Mutating a nanobody against cytidine deaminase

The target is cytidine deaminase: MIDWEKLISAARAVRENAYARFSNFKVGAAILSADGRVFTGCNVENSSYGLTICAERAALFKAVSEGAKDIIALALFTDSAPPARPCGACRQVLFEFNPDLEIVSANLSGNVDKFKLSDIFPEGFRLV

The starting nanobody, numbered sequentially along the chain rather than by an antibody scheme: EVQLVESGGGLVQAGGSLRLSCVASGITVEESYLAWYRQPPGNERDWVATIYGSQTWYADSVKGRFTVSRDNAKNTLYLQMNSLEPEDTATYYCWDMYNDIWGQGTLVTVSS

All structures and changes in binding described here are computational predictions, not measurements.

The first mutant is W57N, in CDR2 of the binder. In the starting design, W57 packs against A34, D70 and I72 of the target. The mutant comes out far behind in the prediction, and it cannot be placed on the target with any confidence, so there are no new contacts to read. Tryptophan has a broad, flat ring system that can cover several neighboring residues at once. Asparagine is short and polar, and probably leaves the nonpolar surface of the target's A34 and I72 uncovered. The starting design remains the running best.

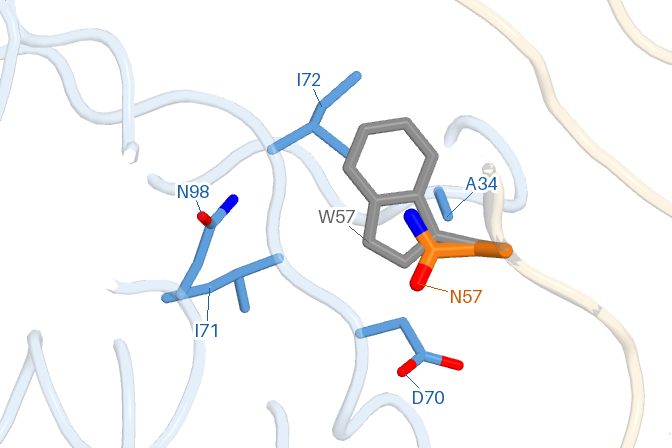
W57N laid onto the earlier pose, with the old side chain in gray, the new one in orange, and target residues A34, D70, I71, I72 and N98 in blue. The close-ups each come from a single predicted structure, whose polar contacts are dashed; some don't hold up in repeat predictions, and the text doesn't count them.

Y52E is also in CDR2. The binder's Y52 rests against the target's M1, I2 and E102, and makes a hydrogen bond to E102. In the prediction this mutant falls far behind the starting design, with no reliable binding pose. Glutamate gives up the aromatic ring that lies against the target's hydrophobic N-terminal residues, which is a likely cause. It would also bring a negative charge close to the target's E102, which may add to the damage.

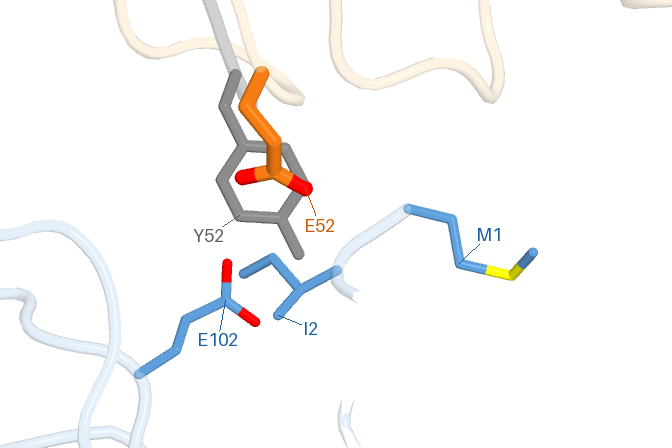
Y52E beside target residues M1, I2 and E102.

Next is T50A. The binder's T50, in CDR2, packs against the target's A34 and forms a hydrogen bond with that residue's backbone. The prediction puts the mutant far behind, and its position on the target is uncertain. Alanine lacks both the hydroxyl and the branching methyl group of threonine, so it probably loses the hydrogen bond along with some of the fit. A small side chain can matter a great deal to an interface.

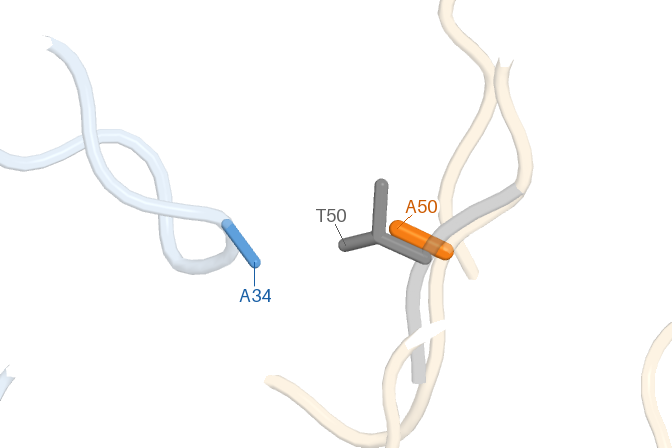
T50A next to target residue A34.

Y33M moves to CDR1. The binder's Y33 lies against the target's L32 and I72 and hydrogen-bonds to the backbone of the target's S33 and A34. This mutant comes out ahead in the prediction and becomes the running best. The new methionine keeps the packing on the target's L32 and I72 and also reaches I2. The tyrosine's hydrogen bonds are gone, and the binder's Y52 stops packing against the target's E102. A slimmer, more flexible side chain may settle into this spot more easily than a rigid ring, enough to outweigh those losses.

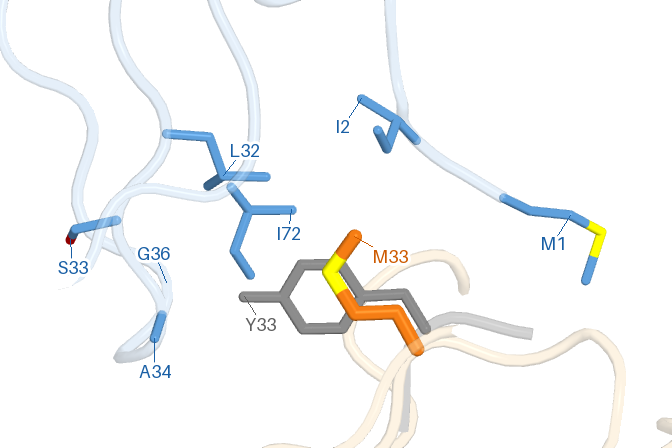
Y33M among target residues M1, I2, L32, S33, A34, G36 and I72.

S32A/G53K adds two mutations to the design carrying M33. The binder's S32, in CDR1, only grazes the target's M1, and G53, in CDR2, has no consistent contact with the target. Together they come out ahead in the prediction, and both are carried forward in the running best. The binder's A32 is as marginal to the interface as the serine was, while K53 forms a salt bridge with the target's E102. Pairing a long, positive side chain with that carboxylate is a plausible source of the gain, but neither mutation is tested alone, so the credit belongs to the pair.

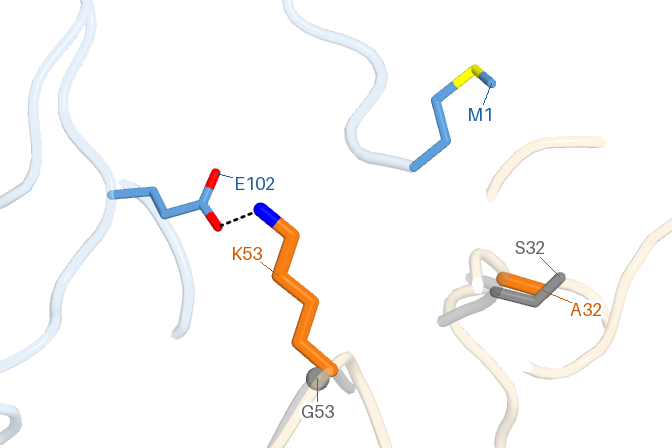
S32A/G53K with target residues M1 and E102.

T50W returns to the binder threonine that packs on the target's A34 and hydrogen-bonds to its backbone. The result is far behind the running best in the prediction, without a dependable pose. Tryptophan is probably too large for a space that threonine fills, and its ring NH would sit far from where the hydroxyl was. With both alanine and tryptophan behind, size alone seems an incomplete explanation.

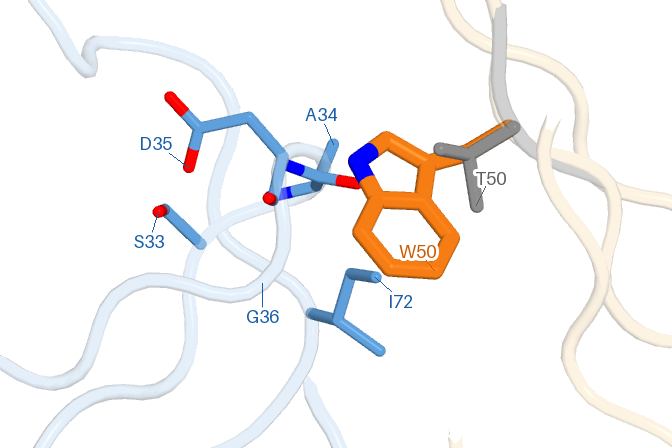
T50W laid onto the earlier pose, near target residues S33, A34, D35, G36 and I72.

T50H replaces the same threonine, with its packing and backbone hydrogen bond at the target's A34, by histidine. It too comes out far behind in the prediction, and no trustworthy complex emerges. Histidine can donate or accept a hydrogen bond, but it does so from a ring farther from the main chain. The likely lesson is that a polar group must be at the right distance and angle to serve a backbone partner, which has little freedom to move.

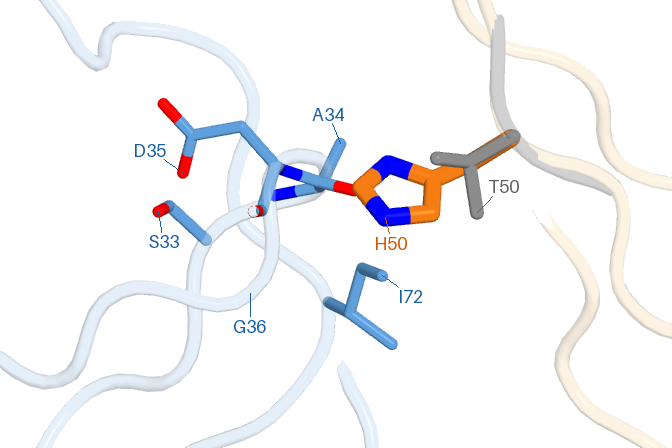
T50H superimposed on the earlier pose, with target residues S33, A34, D35, G36 and I72.

E31T/Y52Q changes CDR1 and CDR2 together. The binder's E31 makes a backbone-to-backbone hydrogen bond with the target's M1, and in the running best Y52 packs on the target's M1 and I2. The prediction leaves this mutant far behind and cannot settle on how it docks. A backbone hydrogen bond does not require a particular side chain, so suspicion falls more on the loss of the tyrosine ring, as in Y52E. Glutamine is neutral, which hints that charge repulsion is not the whole story at position 52, although a contribution from E31T cannot be excluded.

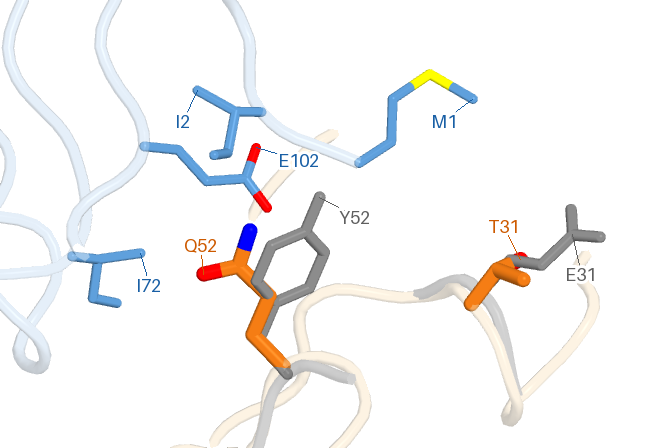
E31T/Y52Q laid onto the earlier pose, with target residues M1, I2, I72 and E102.

T50K puts lysine in place of the binder threonine that sits against the target's A34 and bonds to its backbone. Far behind is again where the prediction places it, with the pose in doubt. Lysine can donate hydrogen bonds, but from the tip of a long chain, and its charge is costly to bury without a partner. It probably cannot reproduce threonine's short-range fit.

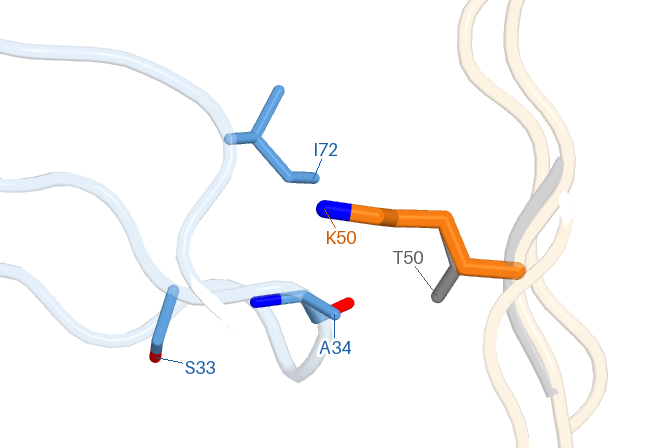
T50K set on the earlier pose, beside target residues S33, A34 and I72.

W95L is in CDR3, where the binder's W95 packs against the target's G36. The mutant comes out behind in the prediction, though by less than the mutants at position 50. L95 makes no lasting contact with the target. Glycine has no side chain, so its exposed backbone offers a flat surface that suits an aromatic ring. Leucine is hydrophobic too, but apparently lacks the reach or breadth to cover it.

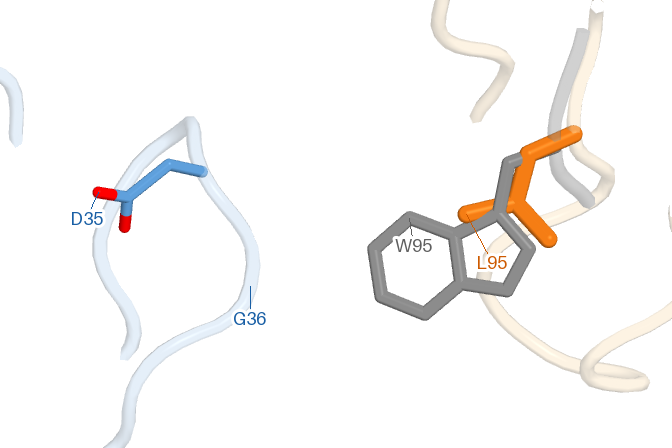
W95L near target residues D35 and G36.

W95S replaces the same tryptophan, lying on the target's G36, with a small polar residue. This one also lands behind the running best in the prediction. S95 has no regular contact with the target, and the binder's M33 loses its packing on the target's I2. Since a hydrophobic and a polar replacement both lose touch with G36, the size and shape of tryptophan seem to be what counts.

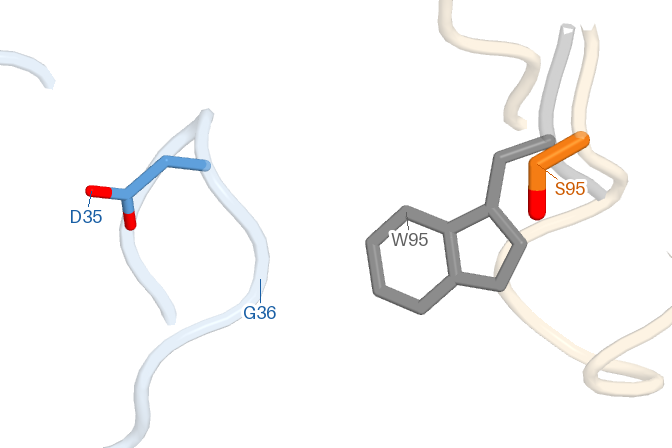
W95S near target residues D35 and G36.

M33T revisits CDR1, where the binder's methionine packs on the target's I2, L32 and I72. The prediction puts it ahead, and it becomes the running best, retaining A32 and K53. The threonine gives up the methionine's packing and instead hydrogen-bonds to the backbone of the target's M1. Elsewhere in the binder, Y52 recovers its packing and hydrogen bond with the target's E102, and M97 packs on the target's L32 again. From tyrosine to methionine to threonine, each smaller residue comes out ahead of the previous one. One reading is that less bulk here lets the surrounding residues seat better, so a mutation should be judged by its effect on its neighbors as well as by its own contacts.

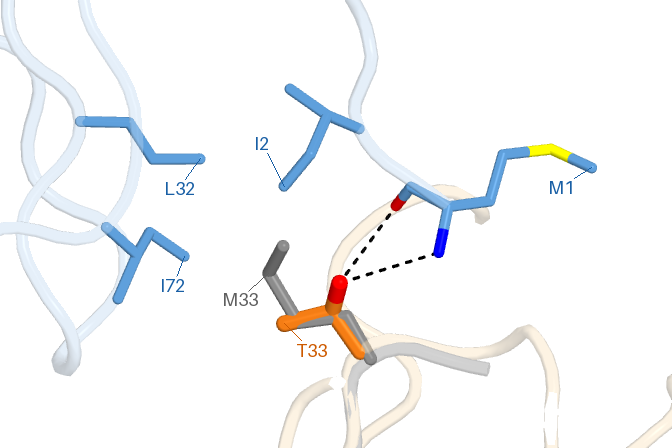
M33T with target residues M1, I2, L32 and I72.

A32T/Y98E combines mutations in CDR1 and CDR3. The binder's A32 only brushes the target's M1, while Y98 packs along the target's M1, I2 and D3. This pair comes out far behind in the prediction. The binder's T32 still scarcely meets the target. E98 touches M1 and hydrogen-bonds to its backbone, but no longer packs on I2 or D3, and the binder's T33 loses its own bond to M1. Losing the ring and placing an acid near the target's D3 could explain the drop, though the mutations are not separated and the branched T32 might also disturb its neighbor.

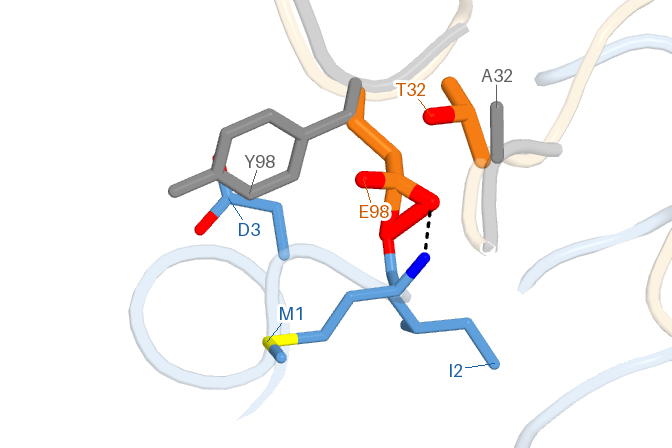
A32T/Y98E against target residues M1, I2 and D3.

Y58K is in CDR2, where the binder's Y58 makes only glancing contact with the target's D70. The mutant comes out about level with the running best in the prediction and is not carried forward. K58 is just as peripheral and forms no salt bridge with D70. An opposite charge nearby is probably of little use unless the side chain points toward its partner.

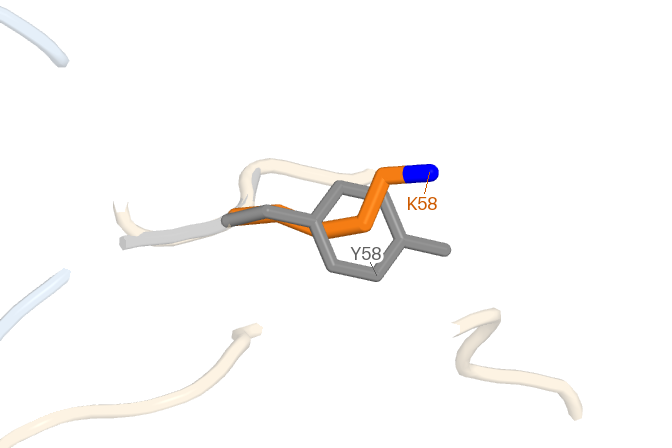
Y58K, with no target residue close enough to be drawn.

E31K/Y52V changes the binder's E31, whose backbone hydrogen-bonds to that of the target's M1, and Y52, which now packs on the target's M1, I2 and E102 and hydrogen-bonds to E102. In the prediction it ends up far behind. K31 keeps the backbone bond despite the reversed charge. V52 loses all of the tyrosine's contacts and only just reaches the target's I72. This points to position 52, where valine seems too short despite being hydrophobic, but the effect of E31K is not isolated.

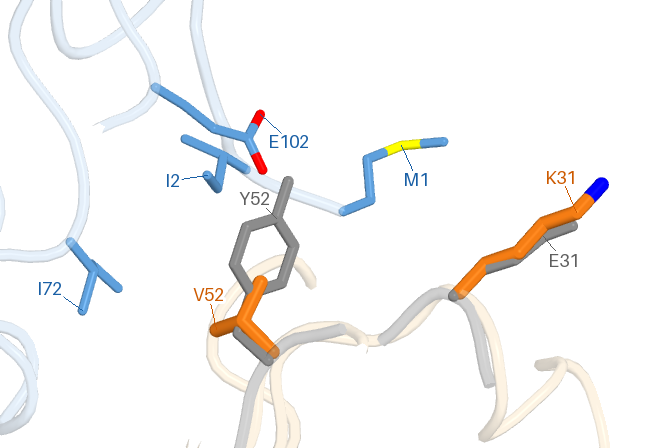
E31K/Y52V with target residues M1, I2, I72 and E102.

T50I swaps the binder's threonine, packed on the target's A34 and bonded to its backbone, for another beta-branched residue. The mutant trails far behind in the prediction and has no convincing pose. Isoleucine keeps the branching, but is larger and has no hydroxyl. Taken with alanine, tryptophan, histidine and lysine, it suggests that this site needs compact size and a well-placed hydrogen-bonding group together.

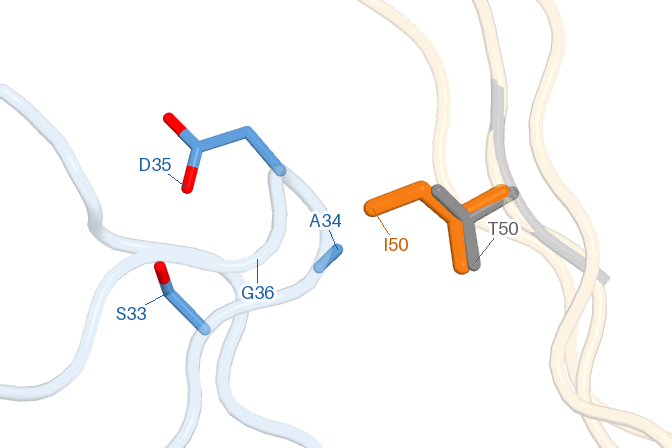
T50I laid onto the earlier pose, near target residues S33, A34, D35 and G36.

The best design overall is the one reached with M33T, which is S32A/Y33T/G53K relative to the start. It comes out far ahead of the starting design in the prediction, and its interface is modelled with confidence.

Its sequence is: EVQLVESGGGLVQAGGSLRLSCVASGITVEEATLAWYRQPPGNERDWVATIYKSQTWYADSVKGRFTVSRDNAKNTLYLQMNSLEPEDTATYYCWDMYNDIWGQGTLVTVSS

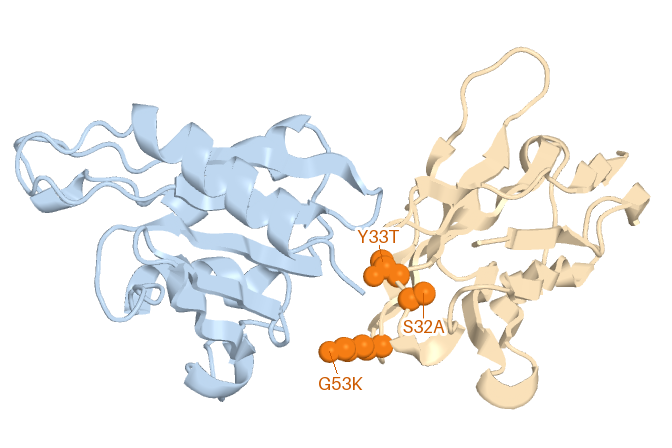
The whole final complex, with the target in pale blue, the binder in pale orange, and the side chains that differ from the start as orange spheres.

The predictions favor a binder that fits closely around the target's A34 to G36 and the nearby I72. That means a compact, hydrogen-bonding threonine at binder position 50 and broad tryptophan rings at 57 and 95. The binder's framework residues Y37 and W47 also hydrogen-bond to the target's backbone here, and D60 pairs with the target's K69, though none of these is tested by mutation.

At the target's N-terminus and E102, the predictions favor tyrosine at binder position 52 and, on the evidence of a double mutant, at 98. Position 33 does best with a small threonine that can bond to the backbone of the target's M1. Lysine at 53, introduced together with alanine at 32, supplies a positive partner for the target's E102, while position 58 tolerates lysine without predicted benefit. The changes to avoid are trading the contacting aromatic rings for smaller side chains, placing acids near the target's E102 or D3, returning bulk to position 33, and replacing the binder's T50.